# Tuning a minibinder against a bacterial family 28 glycosyl transferase domain

The surface covered by the binder is a group of helices and one loop on a bacterial glycosyl transferase family 28 C-terminal domain-containing protein. The binder, 64 residues long, meets it with a helix and several strands. All structures and binding effects described here are computed, not measured in a laboratory.

Target sequence: MKILVTVGTTRFDSLIKYIDETFADSAIEFTFQIADGKYEPINFPFFTFNSEIDTYYNESDIVVCHAGAGTIYKLLGINKKTIIVPNTERTDNHQLDIADYMGTRGYAITVKDFSLLAEAIRKVTETELISFEKHDFDKTREIMLFSLGELDN

Starting binder: HLTLMELARRIIREIRRRLDGENPIVSPIEIEEVDGDVEFTVMILRRLGPGEHQLYLPTFRLVR

The two are predicted to dock like this:
Amino acid sequence: MKILVTVGTTRFDSLIKYIDETFADSAIEFTFQIADGKYEPINFPFFTFNSEIDTYYNESDIVVCHAGAGTIYKLLGINKKTIIVPNTERTDNHQLDIADYMGTRGYAITVKDFSLLAEAIRKVTETELISFEKHDFDKTREIMLFSLGELDN
Amino acid sequence: HLTLMELARRIIREIRRRLDGENPIVSPIEIEEVDGDVEFTVMILRRLGPGEHQLYLPTFRLVR
């Protein structure tokens, strides 16, 4: 079983270290994308950034990711089995809101406590996640015209 | 003369103004040139009520 762990553009050393150490003896084939992380995995391969990361998305059975909007959009757009671990080491709570929404709706499994990752990995292979549905956003043309200064209120 | 970055800022401001009172989550905007036009793409998580949200990925086009 192949699992990609991806953290986007901002390091998440605590997650990377936890998985590297906790699953060292497992049969799982982890690969880590660590951004500018200071912790370098010793038990599994890793890379910092890769412009062809979509290849890793497609080749992995499961993706464990931070709650980044762009990452989630890509993964759910291809119906990837996804575990979201919000990065709470920042002062910004937006990752928590996104993660909670996706988990509550059944689009992904959200994990806030690393000790629950082993169970989440097992559960995501046994659970039929709900397919992601994009909603149309009304008035994109009007917003553009207001932003250009071409509409008066 | 309006720069692309300033236009992107105005698009985000208009989105937030129209969704005022909902405290939406708005991603960083992505800017791409397509055949001489410019596309701005943003992810919006809109809060419709307790425990109810909707997710949007609008594209805004500047025709040049």

Each variant is made from, and compared with, the best design so far, called the parent. Changes are always to the binder.

## Variant 1: Phe40Arg

Phe40, in the binder's second strand, rests against target Met144. Phe40Arg leaves the design a far weaker predicted binder, with no reliable bound structure. A charged side chain probably suits this nonpolar spot poorly, and may also disturb the binder's fold.

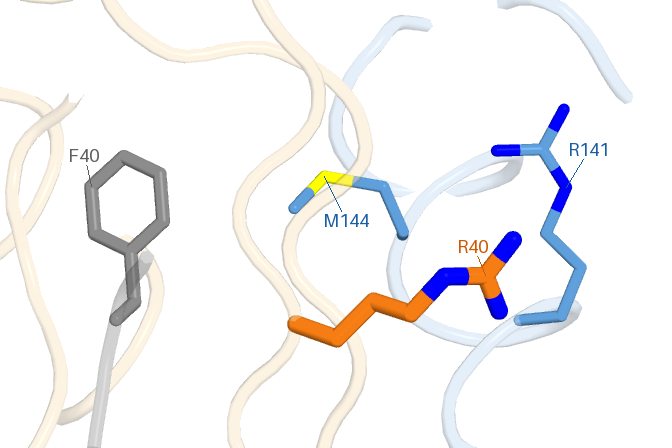
Phe40Arg overlaid on the parent's pose near target Arg141 and Met144, with the old side chain gray, the new one orange and target residues blue. The close-ups each come from a single predicted structure, whose polar contacts are dashed; some don't hold up in repeat predictions, and the text doesn't count them.

## Variant 2: Arg61Gln

Arg61, in the fourth strand, only grazes target Met144. For the Arg61Gln variant, the predicted strength of binding persists. Glutamine makes the same marginal contact, suggesting that the charge matters little here. The parent is retained.

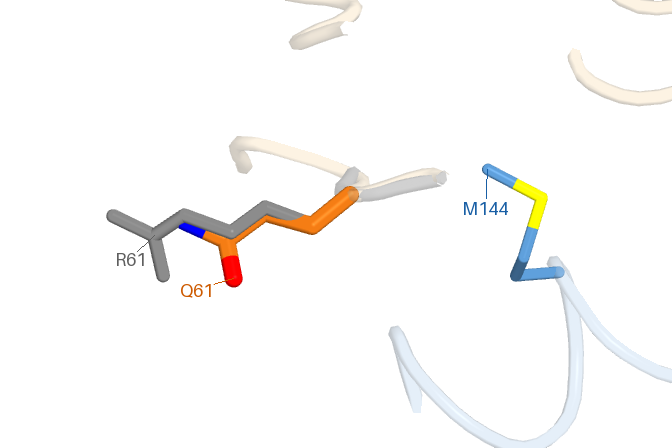
Arg61Gln beside target Met144, with the parent overlaid on the variant's pose.

## Variant 3: Met43Phe/Gln54His/Pro58Tyr

Binder Met43 lies against target Ala69, Ile98 and Met102, Gln54 against target His135, and loop residue Pro58 against target Phe137. If these three changes are made, binding is likely to be poorer. The complex cannot be modelled with confidence. Two large rings may crowd the interface, and losing proline may loosen the loop, but no single change can be blamed.

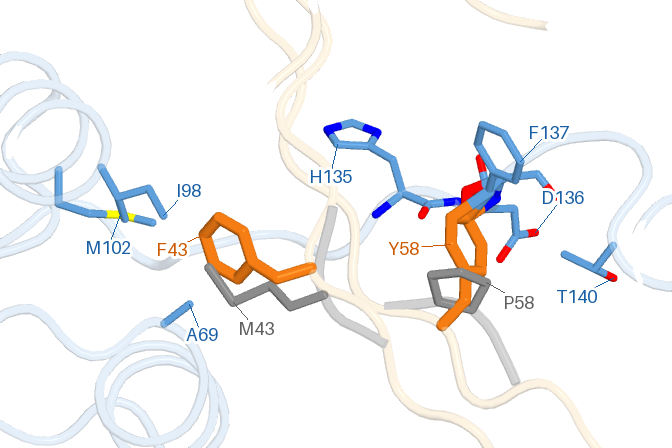
Met43Phe and Pro58Tyr with target Ala69, Ile98, Met102, His135, Asp136, Phe137 and Thr140.

## Variant 4: Ile11Val/Ile44Arg/Tyr56Trp

Ile11, in the binder's helix, touches target Met144 and makes a backbone hydrogen bond to target Ser147. Strand residue Ile44 meets target Phe137, while Tyr56 covers the target loop from His135 to Phe137. When all three changes are introduced into the parent, predicted binding is greatly weakened. No dependable pose emerges. Charge or extra bulk beside Phe137 could be responsible, as could the shorter helix side chain.

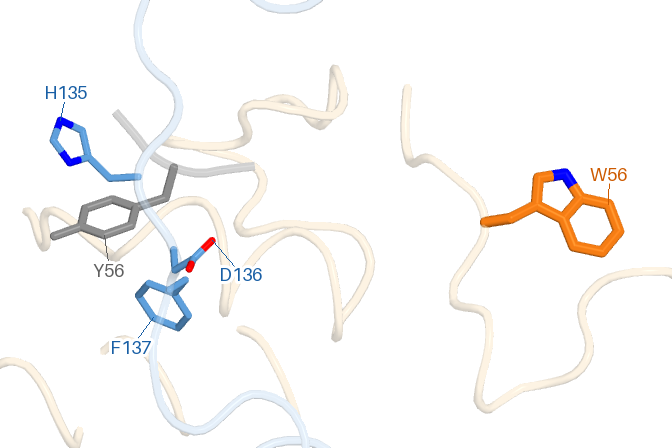
Tyr56Trp overlaid on the parent's pose beside target His135, Asp136 and Phe137.

## Variant 5: Ile15Ala

Helix residue Ile15 makes only glancing contact with target Ile143. With Ile15Ala, predicted binding gets better, and this variant becomes the parent.

Alanine also just brushes Ile143, but contacts shift elsewhere. Binder Ile29 and Thr41 gain target Tyr73, and Leu45 gains target Asp97. Meanwhile, binder Leu2 leaves target Leu148, and Leu7 and Phe40 leave target Met144. The smaller side chain may let the binder settle differently on the surface.

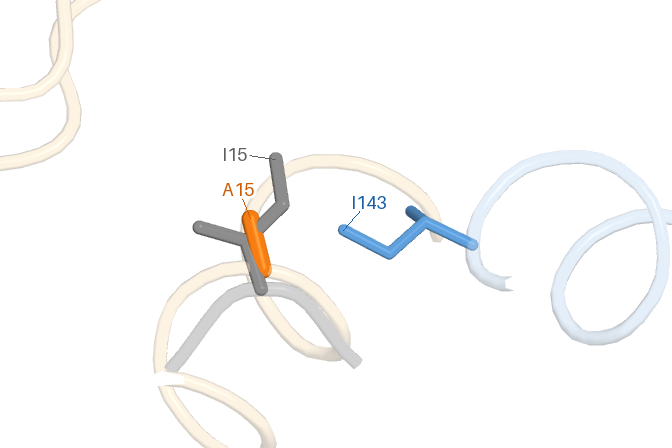
Ile15Ala beside target Ile143.

## Variant 6: Ala15Phe

The newly placed Ala15 sits at the edge of contact with target Ile143. Ala15Phe leaves the design a much weaker binder in the prediction, without a trustworthy pose. Alanine outperforms both isoleucine and phenylalanine, which suggests that space here is tight.

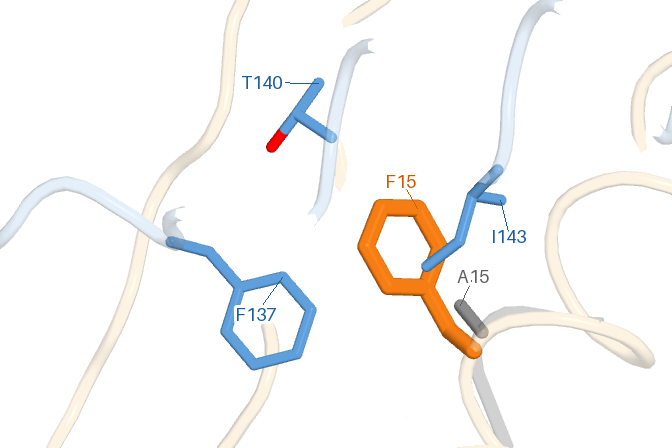
Ala15Phe with target Phe137, Thr140 and Ile143.

## Variant 7: His53Arg

His53, in the third strand, leans on target Tyr101. For the His53Arg variant, the computed strength of binding grows substantially, and the change is carried forward.

Arginine forms a salt bridge with target Asp97, hydrogen bonds to that residue's backbone, and makes a backbone hydrogen bond with target Arg105. Binder Gln54 gains hydrogen bonds to target Tyr101 and Arg105, and Leu55 gains a backbone hydrogen bond to Tyr101. A long, positive side chain appears to reach the acidic patch and help anchor the strand.

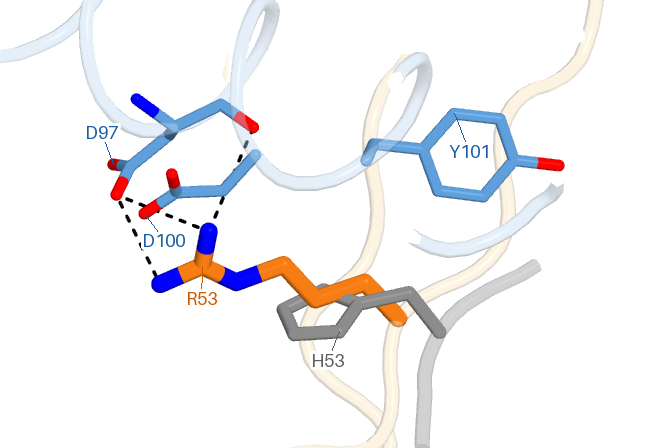
His53Arg with target Asp97, Asp100 and Tyr101.

## Variant 8: Ile29Thr/Arg47Glu/Phe60Gln

Binder Ile29 contacts target Ala69 and Tyr73, Arg47 pairs with target Asp97, and Phe60 lies across target Thr140, Ile143 and Met144. If these changes are made together, binding is likely to be much poorer. The model finds no convincing complex. Two nonpolar contacts turn polar and a negative charge faces an aspartate, so any of the three could contribute.

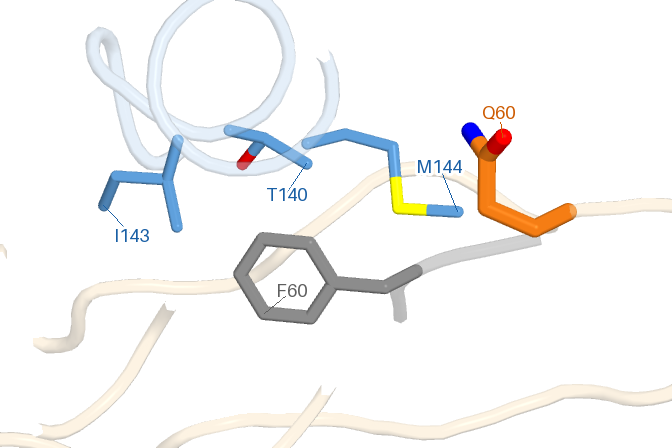
Phe60Gln overlaid on the parent's pose near target Thr140, Ile143 and Met144.

## Variant 9: Arg18Val

Helix residue Arg18 lies along target Glu142 and Ile143, forming a salt bridge with the glutamate. When Arg18Val is introduced, predicted binding is sharply weakened, and the pose becomes uncertain. Valine cannot form the salt bridge, on which this particular parent may depend.

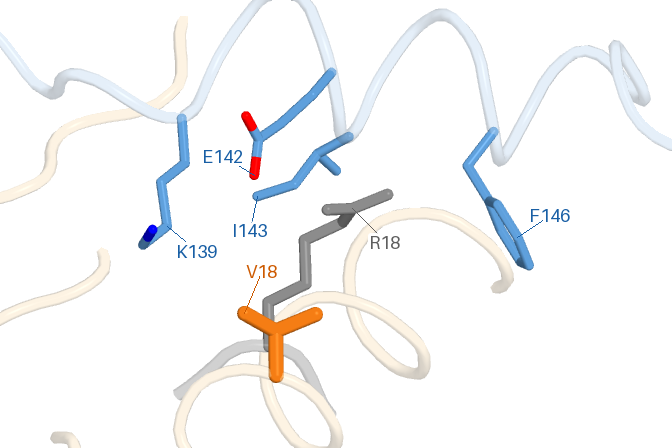
Arg18Val overlaid on the parent's pose with target Lys139, Glu142, Ile143 and Phe146.

## Variant 10: Ser27Glu

Ser27, in the first strand, scarcely reaches target Ala69. When it comes to Ser27Glu, predicted binding stays about where it was. Glutamate settles against Ala69 and hydrogen bonds to target His94, but the cost of shedding water may offset these gains. The change is not kept.

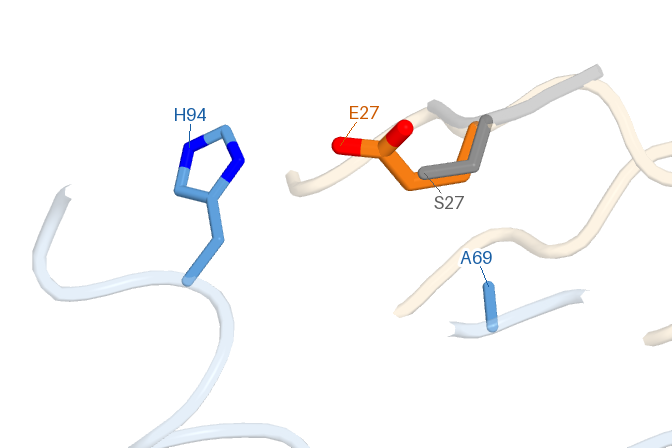
Ser27Glu with target Ala69 and His94.

## Variant 11: Ile11Val

Binder Ile11 still touches target Met144 and bonds through its backbone to target Ser147. Ile11Val alone leaves the design a far weaker predicted binder. The hydrogen bond survives, but valine, one carbon shorter, loses Met144, which binder Leu7 now touches. Looser packing may matter in this parent, although the contacts hardly explain so large an effect.

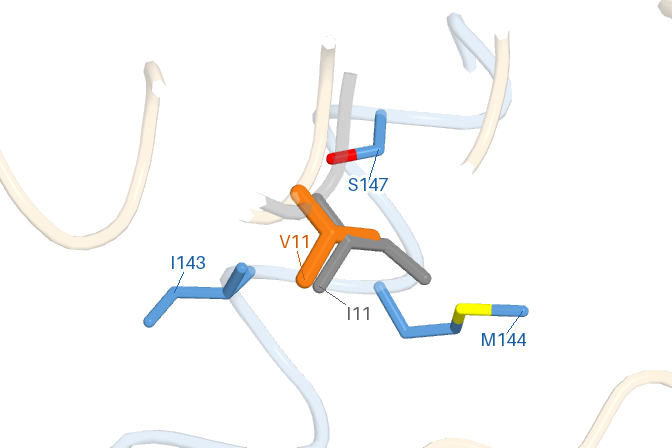
Ile11Val with target Ile143, Met144 and Ser147.

## Variant 12: Tyr56Asp

Tyr56, in the third strand, spans target His135, Asp136 and Phe137. For the Tyr56Asp variant, the expected strength of binding shrinks drastically, and no reliable pose remains. Aspartate gives up the broad aromatic surface and may also be repelled by Asp136.

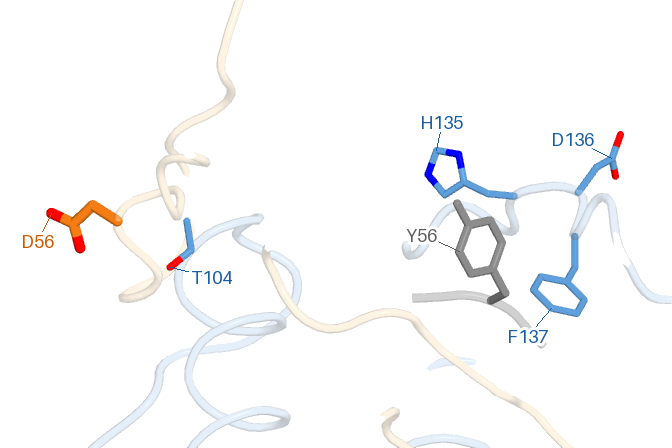
Tyr56Asp overlaid on the parent's pose with target Thr104, His135, Asp136 and Phe137.

## Variant 13: Ile11Val/Arg18Val/Leu57Phe

Binder Ile11 contacts target Met144 and Ser147, Arg18 contacts target Glu142 and Ile143, and loop residue Leu57 contacts target Tyr73 and Phe132. If all three changes are made, binding is likely to be better. This variant becomes the parent.

Phe57 keeps both of leucine's partners and adds target Leu76. Val18 trades the salt bridge for packing against target Lys139, Ile143 and Phe146, while Val11 keeps only its backbone hydrogen bond. The rest of the helix adjusts: Ala15 now rests on target Ile143, Glu14 exchanges that residue for target Ser147, and Leu7 moves from target Ser147 and Leu148 to Met144.

Each valine change alone is strongly unfavorable in the predictions, so their effects depend on context. Phe57 may support a fit that accommodates both, but Leu57Phe is not tested separately, and the credit belongs to the combination.

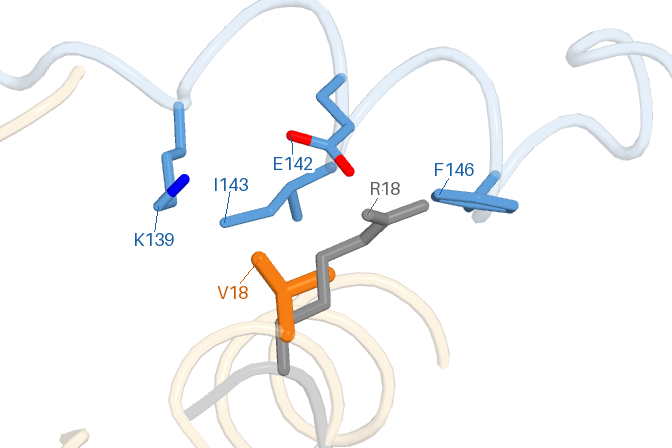
Arg18Val with target Lys139, Glu142, Ile143 and Phe146.

## Variant 14: Tyr56Ala

In the new parent, Tyr56 still covers target His135, Asp136 and Phe137. When Tyr56Ala is introduced, computed binding is severely weakened, with no credible pose. Alanine carries no charge, so loss of the ring is the simplest explanation shared with Tyr56Asp.

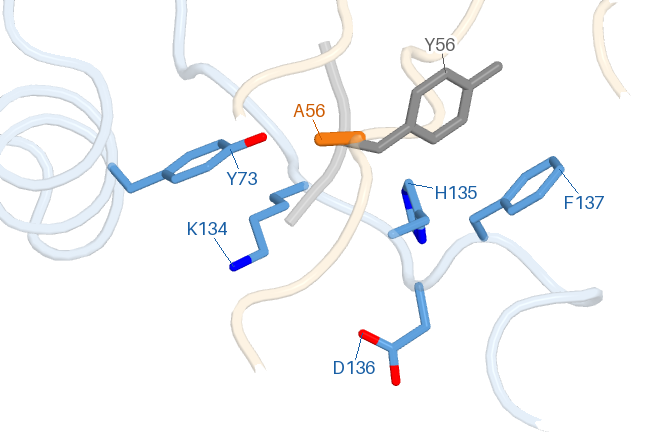
Tyr56Ala with target Tyr73, Lys134, His135, Asp136 and Phe137.

## Variant 15: Ile29Ala/Glu32Arg/Gln54Arg

Binder Ile29 touches target Ala69, Gly70 and Tyr73, Glu32 has no persistent partner, and Gln54 hydrogen bonds to target Tyr101 and His135. With these three changes, predicted binding stays roughly where it was, and the parent stands.

Ala29 loses Gly70, Arg32 remains unengaged, and Arg54 touches His135 without either hydrogen bond. Binder Glu30 gains target Tyr73 and a salt bridge to target Lys74, while Leu62 loses target Leu148. Gains and losses may cancel.

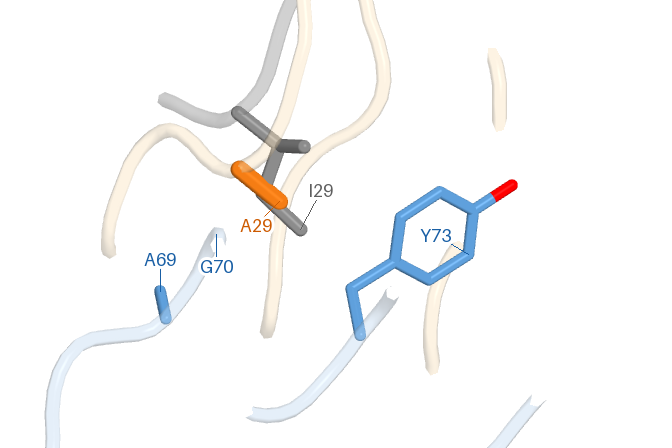
Ile29Ala with target Ala69, Gly70 and Tyr73.

## Variant 16: Gln54Arg

Gln54 rests on target His135 and hydrogen bonds to it and to target Tyr101. Gln54Arg alone leaves the design an about equally good predicted binder, and is not kept. Arginine retains only the packing on His135, while binder Arg17 gains a hydrogen bond to target Asn153. The glutamine's hydrogen bonds appear dispensable, or their loss is compensated.

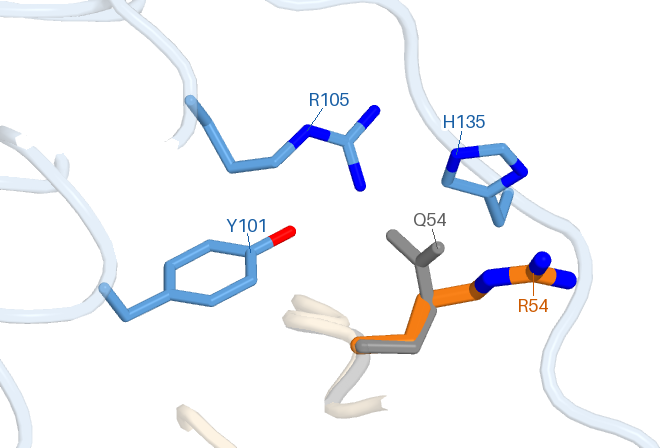
Gln54Arg with target Tyr101, Arg105 and His135.

## What this target wants from a binder

The best design is variant 13, which differs from the start by Ile11Val/Ile15Ala/Arg18Val/His53Arg/Leu57Phe. It is predicted to bind far better, through a confidently modelled interface.

Final binder: HLTLMELARRVIREARRVLDGENPIVSPIEIEEVDGDVEFTVMILRRLGPGERQLYFPTFRLVR

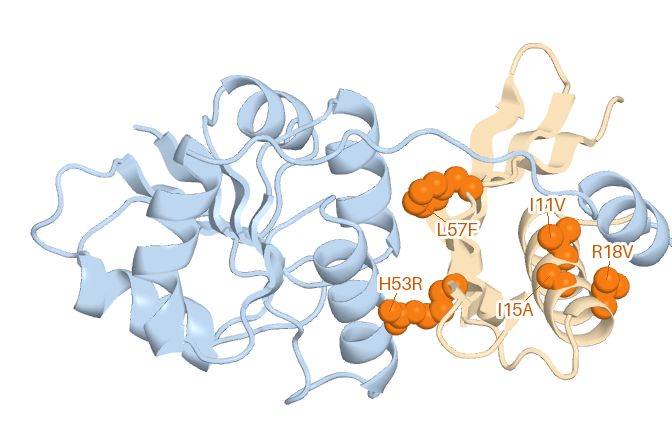
The final complex, with the target pale blue, the binder pale orange and side chains that differ from the start as orange spheres.

The predictions favor a largely nonpolar interface. Binder Tyr56 covers the target's His135 to Phe137 loop, and the binder's Leu19, Ile44 and Pro58 also meet Phe137. Binder Phe57 lies against target Tyr73, Leu76 and Phe132, Phe60 against target Ile143 and Met144, and Met43 against target Ala69 and Ile98. Among these positions, only 56 is tested alone, and its ring appears important.

Beside target Ile143, the predictions favor a small side chain at binder position 15. Near the target's acidic residues they favor positive charge, above all Arg53, which pairs with Asp100 in the final model while binder Arg47 pairs with Asp97. Binder positions 27, 54 and 61 tolerate the polar changes tried.

The predictions disfavor bulk at position 15, arginine at 40, and small or acidic side chains at 56. Valines at 11 and 18 are favored only together and alongside Phe57, so neither should be adopted alone.